Q: The target is flavin-dependent thymidylate synthase from Bacillota.

Target sequence: MLVTLKQATPDPIKTIAKIASICYDSDPKNPLGLVTHLYRNGHHSVFEHIYFTFKIEGISRACSHQLVRHRHCSFTQRSQRYCSEDGFGFVTPPSIENDEELDHYEDYMRTFVAPNYVELQTMGVPNEDARYILPNACETSLYLSCNLRELIHMANERLCMRAQWEIRELVKQMVSLVDPELQFMLVPKCESGRIICHTPCANREV

Starting antibody Fv, each chain numbered sequentially: VH: QVQLQESGPGLVKPSETLSLTCSISGVSLSDYTFSWIRQSPGKGLEWIGYINSEGTTNYNPSLKSRLTISVDTSKNQFSLKITSVTAADTAVYYCASHPKAQAPYFYYWGQGTPVTVSS VL: EIVLTQSPATLSVSPGGRASLSCRASQSVGYALSWYQQKPGQAPRLVIYGIDIRMTDISPRFSGSRSGTDFNLTISRMQSGDFAVYFCQQVYLYPLTFGQGTKLEIK

Computed backbone of the complex, before any changes:
Amino acid sequence: MLVTLKQATPDPIKTIAKIASICYDSDPKNPLGLVTHLYRNGHHSVFEHIYFTFKIEGISRACSHQLVRHRHCSFTQRSQRYCSEDGFGFVTPPSIENDEELDHYEDYMRTFVAPNYVELQTMGVPNEDARYILPNACETSLYLSCNLRELIHMANERLCMRAQWEIRELVKQMVSLVDPELQFMLVPKCESGRIICHTPCANREV
Amino acid sequence: QVQLQESGPGLVKPSETLSLTCSISGVSLSDYTFSWIRQSPGKGLEWIGYINSEGTTNYNPSLKSRLTISVDTSKNQFSLKITSVTAADTAVYYCASHPKAQAPYFYYWGQGTPVTVSS
Amino acid sequence: EIVLTQSPATLSVSPGGRASLSCRASQSVGYALSWYQQKPGQAPRLVIYGIDIRMTDISPRFSGSRSGTDFNLTISRMQSGDFAVYFCQQVYLYPLTFGQGTKLEIK
């Protein structure tokens, strides 16, 4: 999994504070203090003025299907299929951990899925139909654009320890790349101070 | 592939000006921010400052009064000047870069060029 | 400015052993902490960013963790190529600062 932040609104804290000074008749003298106040009191519409574009590589098709459910983001997905020396690219879940399970999973991918995909193409099946044999584990790449309000929402939902491991890791990489002054807002819902968690985690770090 | 290469004199006399150049290849300057970082036995790794392709700079306050970082976009180079050098400026000098939009995790480093301040 | 204090200054580990390197920040730095590896005569190399996110070519034997303002780099099953100096770096606040380093050497 590789995440790159390609574009971001410069000086996001100052930008939010300047925009908010029009709406809330506040002093921009302490921009971080103002943004912190806006965040804690639920005045999030101003965050829609801050934008990001990420390039995301080496995630599963299963992960990309969850990711595109974030409706207020823009996605451009290129079907990139690499025939590596070992066949097509795929993601192995961490729960497939012992040698027997791993051999079973990887042998299936390399000895059955990859050759049968190539065989269908050799038989003249068009690529748009031959791809039906490809698993959810198949690697993909995409661009994602979103504003800060949506990134906050995504962080609240996907950084939770109950989120699926792959999308949690993806969102963690995304939030770790943005301006550090924004990171206090890019937390799981239980750490936001605004959202009550009805199923607290035993593994939550204090 | 991003490639960074430092160049400049390895010996500088006390009270003179240290002047170094970083040559950049394999990327567009507009996509990256470039930093100078130095390493000495006494202070370890020290971030000196950054510059972007538009000429915007940010300097370490400890060096700001003696420090100039500049960029020549036509030559794909950026430069470092430190005036009034002392023995404390003896170090290996690196140029490093990170993608412009990202937090400054330094993905790419030059090989480093040693500079000794001595009479 | 944010001070990063690494300990120990030198750590001796047998090949195949486990190393744990500490970095303490003088204040909260959020996710904005990274680790670099430096071998003799080479530039530093980024190995972990965002506390525990490995660079794509870094072995899973490397892991990062945080407890408050205390950060750890753990290397399991030490190999010959892992013996180097390790630096932590914060990117939370300018000026950017590095720890003084931990030298990891063969016992």
């Amino acid at each position: 999994m590789l995440v790159t932040l390609k574009q971001a609104t410069p000086d996001p804290i100052k930008t939010i504070a300047k925009i908010a000074s029009i709406c809330y008749d506040s002093d921009p003298k302490n921009p971080l203090g103002l943004v912190t106040h806006l965040y804690r009191n639920g005045h999030h519409s101003v965050f829609e003025h801050i934008y990001f574009t990420f390039k995301i590589e080496g995630i599963s098709r299963a992960c990309s299907h969850q990711l595109v459910r974030h409706r207020h983001c823009s996605f451009t997905q290129r079907s990139q299929r690499y025939c590596s020396e070992d066949g097509f690219g795929f993601v192995t879940p961490p729960s497939i951990e012992n040698d027997e399970e791993l051999d079973h999973y990887e042998d299936y991918m390399r000895t059955f899925v990859a050759p049968n995909y190539v065989e269908l193409q050799t038989m003249g099946v068009p690529n748009e139909d031959a791809r039906y044999i490809l698993p959810n584990a198949c690697e993909t790449s995409l661009y994602l654009s979103c504003n800060l309000r949506e990134l906050i929402h995504m962080a609240n939902e996907r950084l939770c320890m109950r989120a699926q491991w792959e999308i949690r890791e993806l969102v963690k990489q995304m939030v770790s790349l943005v301006d550090p002054e924004l990171q206090f807002m890019l937390v799981p819902k239980c750490e936001s101070g605004r959202i009550i968690c009805h199923t607290p985690c035993a593994n939550r770090e204090v | 592939q991003v490639q960074l290469q430092e160049s400049g004199p390895g010996l500088v006399k006390p009270s003179e000006t240290l002047s170094l150049t970083c040559s950049i290849s394999g990327v567009s300057l507009s996509d990256y921010t470039f930093s100078w970082i130095r390493q000495s036995p006494g202070k370890g790794l020290e971030w000196i400052g950054y510059i972007n392709s538009e000429g915007t700079t940010n300097y370490n306050p400890s060096l700001k009064s003696r420090l100039t970082i500049s960029v020549d976009t036509s030559k794909n180079q950026f430069s470092l000047k430190i005036t009034s050098v002392t023995a404390a400026d003896t170090a290996v000098y690196y140029c490093a870069s990170h993608p412009k939009a990202q937090a400054p995790y330094f993905y790419y480093w030059g090989q480093g060029t040693p500079v000794t301040v001595s009479s | 400015e944010i001070v990063l204090t690494q300990s120990p200054a030198t750590l001796s580990v047998s090949p195949g052993g486990r190393a744990s390197l500490s970095c303490r920040a003088s204040q909260s730095v959020g996710y904005a902490l990274s680790w670099y590896q430096q071998k003799p005569g080479q530039a530093p190399r980024l190995v972990i960013y965002g506390i525990d996110i490995r660079m794509t070519d870094i072995s899973p034997r490397f892991s990062g963790s945080r407890s408050g303002t205390d950060f750890n780099l753990t290397i399991s099953r030490m190999q010959s190529g892992d013996f180097a100096v390790y630096f932590c770096q914060q990117v939370y606040l300018y000026p950017l600062t590095f720890g003084q380093g931990t030298k990891l050497e063969i016992k």

A: Nothing here has been made or tested; all structures and binding effects are predictions.

Q: The starting design is the first template. Its light Y49 rests against target S176 and L177, and light G50 grazes S176. Are light Y49S and G50A tolerated together without loss of affinity?

A: No, predicted affinity falls sharply, and the antibody cannot be placed reliably. Serine may leave a gap where the ring sat, or alanine may crowd the space glycine left free.

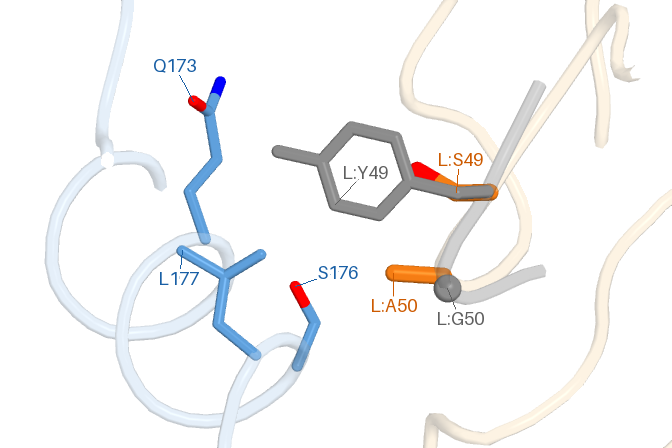
Light Y49S and G50A beside target Q173, S176 and L177, with old side chains gray, new ones orange and target residues blue. The close-ups each come from a single predicted structure, whose polar contacts are dashed; some don't hold up in repeat predictions, and the text doesn't count them.

Q: Heavy A103 shares a backbone hydrogen bond with target L177 and touches P180, which light Y92 just brushes. What is the net effect of heavy A103L with light Y92W?

A: A large predicted loss, with no dependable binding geometry. Both swaps add bulk near target P180, so crowding is plausible, though neither can be singled out.

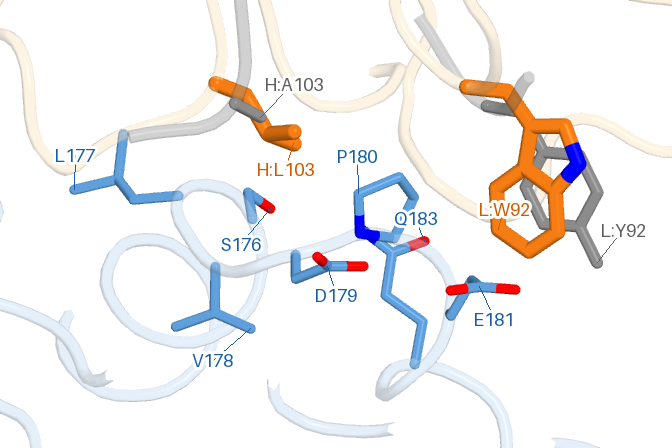
Heavy A103L and light Y92W around target L177, P180 and Q183.

Q: Heavy Y105 hydrogen-bonds to the backbone of target S176, close to light G50. Would binding be better or worse after heavy Y105L and light G50E?

A: Much worse, the predictions say, and the placement is uncertain. Leucine cannot make that bond, and glutamate brings bulk and charge to what may be a tight spot.

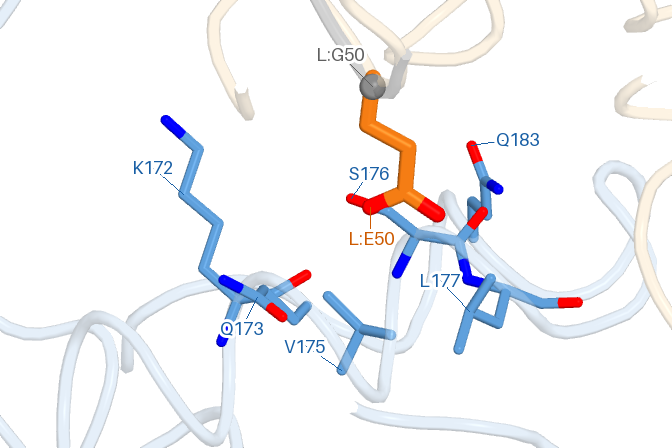
Light G50E, laid onto the template's pose, near target K172, S176 and L177.

Q: Light D52 forms a salt bridge with target K172. Is light D52F tolerated alongside heavy A103V, at the position touching target L177 and P180?

A: Yes, and predicted affinity even improves, so this variant becomes the template. Heavy V103 keeps the backbone bond and nestles against both residues, while light F52 trades the salt bridge for contact with target V206. Light Y31 gains a bond to the target's L186 backbone, light Y92 settles against P180, and heavy Y105 replaces light Y49 against L177. Added nonpolar contact may outweigh the salt bridge, but this pair alone cannot show which swap helps.

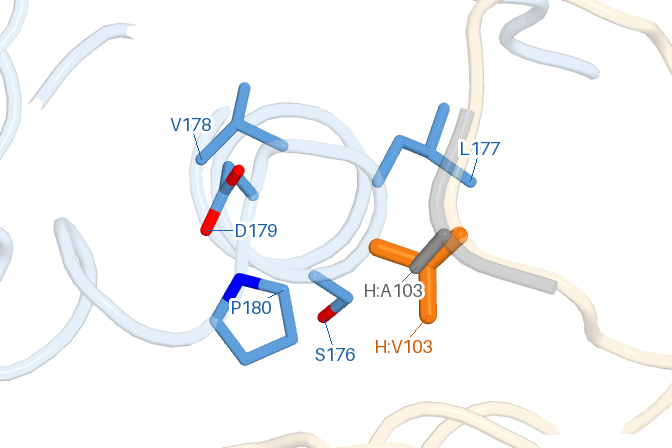
Heavy A103V beside target L177, V178 and P180.

Q: Heavy Y105 now both bonds to target S176 and touches L177, and light I53 leans on target Q173. What is the net effect of heavy Y105F with light I53D?

A: A steep computed loss, leaving no trustworthy arrangement. Phenylalanine lacks the bonding hydroxyl, and aspartate puts a negative charge near target E169. Either could be responsible.

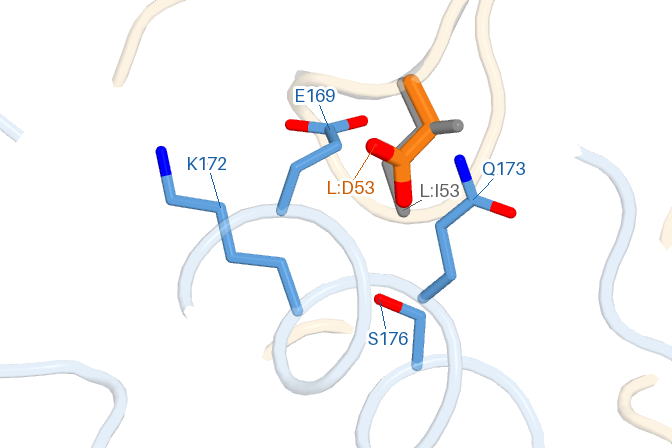
Light I53D, laid onto the template's pose, near target E169, K172 and Q173.

Q: Light G30 only skims target Q183, and light L93 has no lasting contact. Better or worse after light G30F and L93Q?

A: Better, by prediction, and both swaps enter the template. Light F30 lies against target Q183 and F184, while light Q93 stays clear of the target. A ring covering surface that glycine left bare is the likelier explanation, although an indirect effect of light Q93 remains possible.

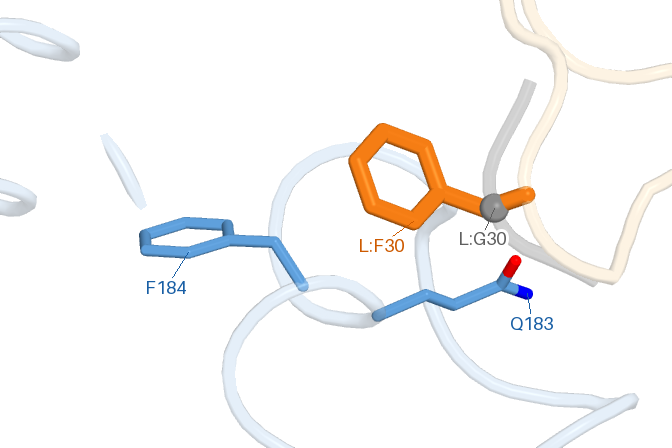
Light G30F next to target Q183 and F184.

Q: Heavy A101 sits against the target strand at L5, K6 and Q7. Is heavy A101V tolerated?

A: Yes, with predicted affinity about unchanged, so the template keeps alanine. Valine touches the same three residues. Heavy V103 picks up target V178, and light Y49 loses a hydrogen bond that the template makes to target Q173. There seems to be room for a slightly larger side chain, but little reward.

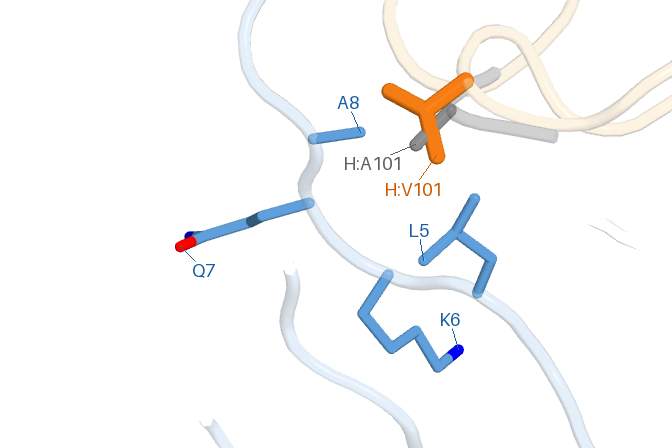
Heavy A101V along target L5, K6 and Q7.

Q: Light Y31 contacts target V175, S176 and Q183, bonding to Q183 through its own backbone and also to the backbone of L186. Heavy P99 touches target T4. What is the net effect of heavy P99A with light Y31R?

A: A net loss in modelled binding. Light R31 holds only target Q183, and heavy A99 merely grazes T4 and L5. Light Y92 gains a bond to target E181, but heavy Y105 loses its S176 bond and light F30 leaves F184. Arginine probably fits the tyrosine's niche poorly, and losing proline may loosen heavy CDR3.

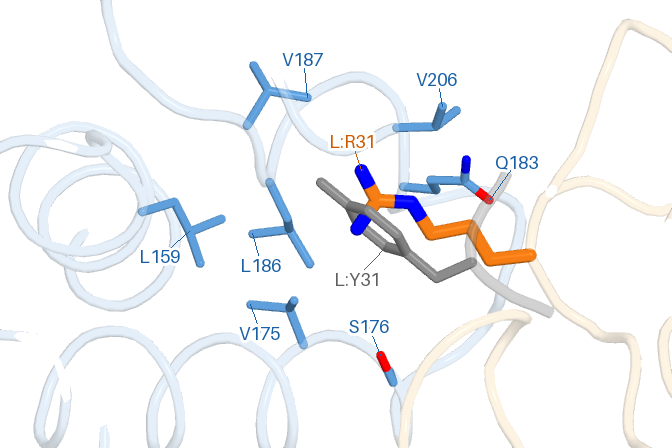
Light Y31R among target V175, S176, Q183 and L186.

Q: Next to that tyrosine, light A32 touches target P180. Better or worse after light Y31W and A32N?

A: Far worse, according to the prediction. Light N32 keeps target P180 and adds a bond to Q183, but light W31 retains only Q183, losing V175, S176 and L186. Tryptophan may be too broad for the niche, though asparagine could share the blame.

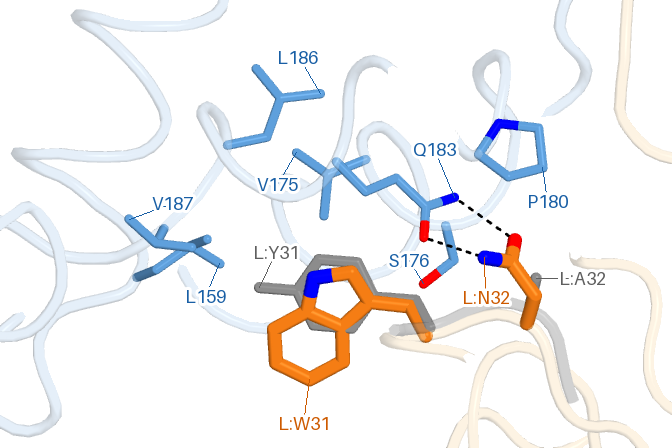
Light Y31W and A32N near target V175, P180, Q183 and L186.

Q: Heavy Y107 has only a glancing contact with target L177. Is heavy Y107V tolerated together with light Y31I, which replaces the tyrosine bonded to target Q183 and L186?

A: No, predicted affinity drops, and the template stands. Light I31 still touches target V175, S176 and Q183 but makes neither hydrogen bond. Light F30 slips off Q183, and heavy V107 has no stable contact. Nonpolar bulk alone may not replace this tyrosine, although the heavy swap could also contribute.

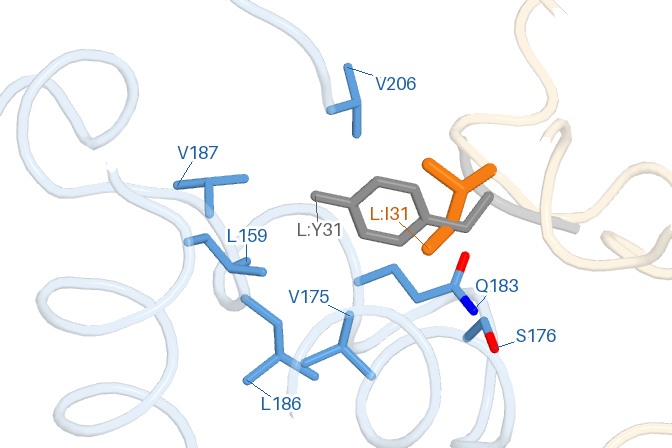
Light Y31I facing target V175, S176, Q183 and L186.

Q: What is the net effect of light Y31T at that same site, with light I53L at the position touching target Q173?

A: A predicted net loss. Light T31 bonds to target Q183 but misses V175, S176 and L186, while light L53 adds K172. Light F30 shifts from target Q183 and F184 to P180, light Y92 bonds to E181, and heavy Y105 lets go of S176. Threonine has a hydroxyl but probably lacks the reach.

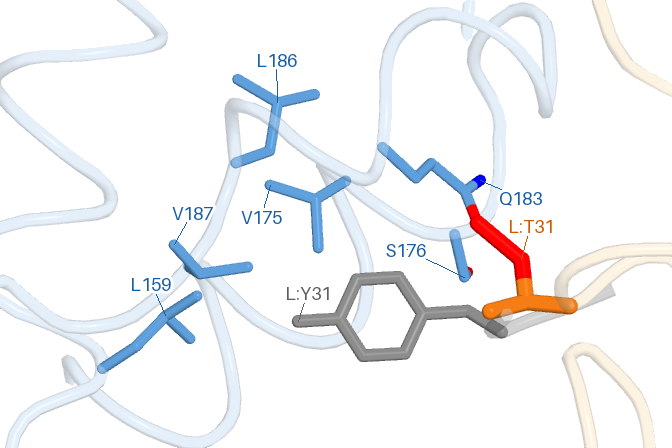
Light Y31T near target V175, Q183 and L186.

Q: Heavy Q102 bonds to the backbone of target L5 and touches L5 and L177, beside heavy A101 on the strand. Better or worse after heavy A101K and Q102S?

A: Much worse, as modelled. Neither new residue holds the target. Heavy V103 and Y105 lose their backbone bond and contact, respectively, with target L177, and light Y49 loses its Q173 bond. Light A32 gains a bond to target Q183 and light R66 a salt bridge to E191, without compensating. Serine may be too short to anchor the loop, or lysine too long and charged beside target K6.

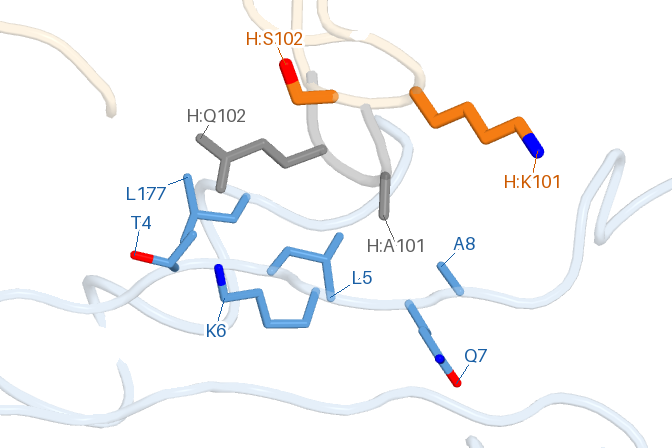
Heavy A101K and Q102S by target L5, K6, Q7 and L177.

Q: Light Y92 rests on target P180, and light Y31 spans V175, S176, Q183 and L186. Are light Y31D and Y92L tolerated?

A: No, expected affinity falls a long way, and no convincing complex emerges. Two rings go at once, and a short, charged aspartate probably suits the partly nonpolar niche badly.

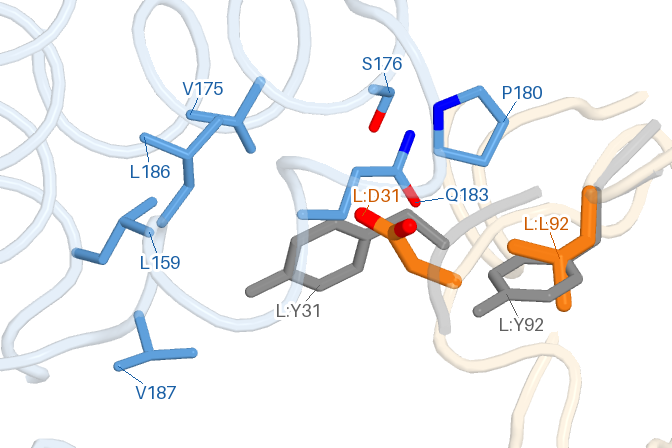
Light Y31D and Y92L, laid onto the template's pose, near target V175, P180 and L186.

Q: Heavy V103 touches target L177 and P180 and bonds to the L177 backbone. What is the net effect of heavy V103A, restoring the original residue?

A: A predicted net gain, making this the template. Alanine keeps the bond and the P180 contact. Light Y31 now also presses against target L186, and the light A32 backbone bonds to Q183, although heavy Y105 leaves L177 and light Y49 loses its Q173 bond. The smaller residue may let the light chain sit closer. This also suggests that light D52F drove the earlier gain, though the surrounding sequence has since changed.

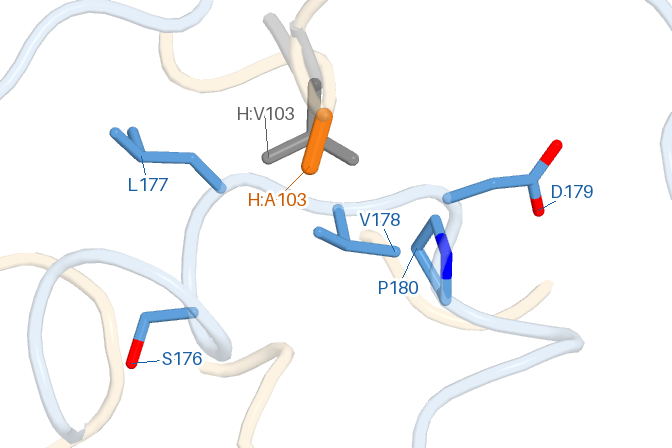
Heavy V103A beside target S176, L177 and P180.

Q: Heavy Y105 and light Y31 bond to the target backbone at S176 and L186, respectively. Better or worse after heavy Y105D and light Y31F?

A: Far worse, the prediction indicates, with no settled position on the target. Both hydroxyls disappear, and one ring gives way to a charge. Losing those bonds is a plausible cause, but the two swaps cannot be separated.

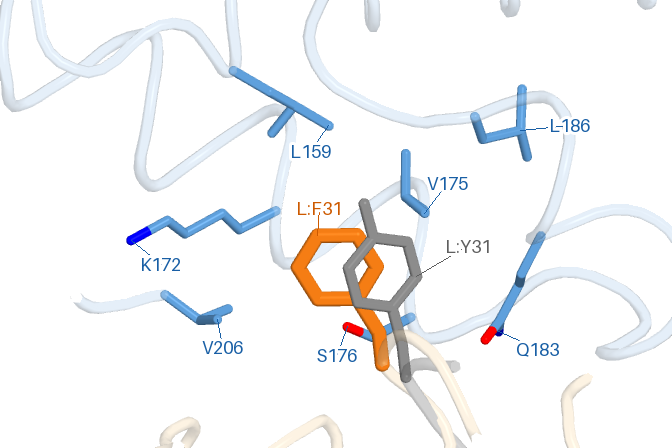
Light Y31F among target V175, S176, Q183 and L186.

Q: Which design is best overall?

A: The one carrying light G30F, D52F and L93Q with the original heavy chain. It is predicted to bind far better than the start, with a confidently modelled interface.

Final sequence: VH: QVQLQESGPGLVKPSETLSLTCSISGVSLSDYTFSWIRQSPGKGLEWIGYINSEGTTNYNPSLKSRLTISVDTSKNQFSLKITSVTAADTAVYYCASHPKAQAPYFYYWGQGTPVTVSS VL: EIVLTQSPATLSVSPGGRASLSCRASQSVFYALSWYQQKPGQAPRLVIYGIFIRMTDISPRFSGSRSGTDFNLTISRMQSGDFAVYFCQQVYQYPLTFGQGTKLEIK

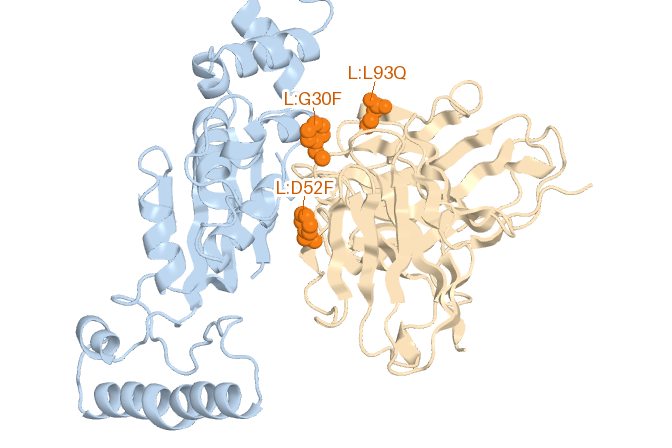
The final complex, with the target pale blue, the binder pale orange and side chains that differ from the start as orange spheres.

Q: What does this target want from a binder?

A: The predictions favor small side chains at heavy 101 and 103, around a glutamine at heavy 102 that bridges target L5 and L177. Alanine or valine serves at heavy 101, and alanine does better at 103. They also favor tyrosines at light 31 and heavy 105, bonding to exposed target backbone. Every variant replacing either fares worse, though each carries a second swap.

Around target S176 to F184, the favored design has rings at light 30, 49 and 92 and small residues at light 32 and 50, with light I53 against target Q173. The salt bridge to target K172 appears dispensable, although light F52 and Q93 make no steady final contacts that would explain a benefit. The predictions argue against crowding target P180, shortening the tyrosines, or adding charge at these close contacts.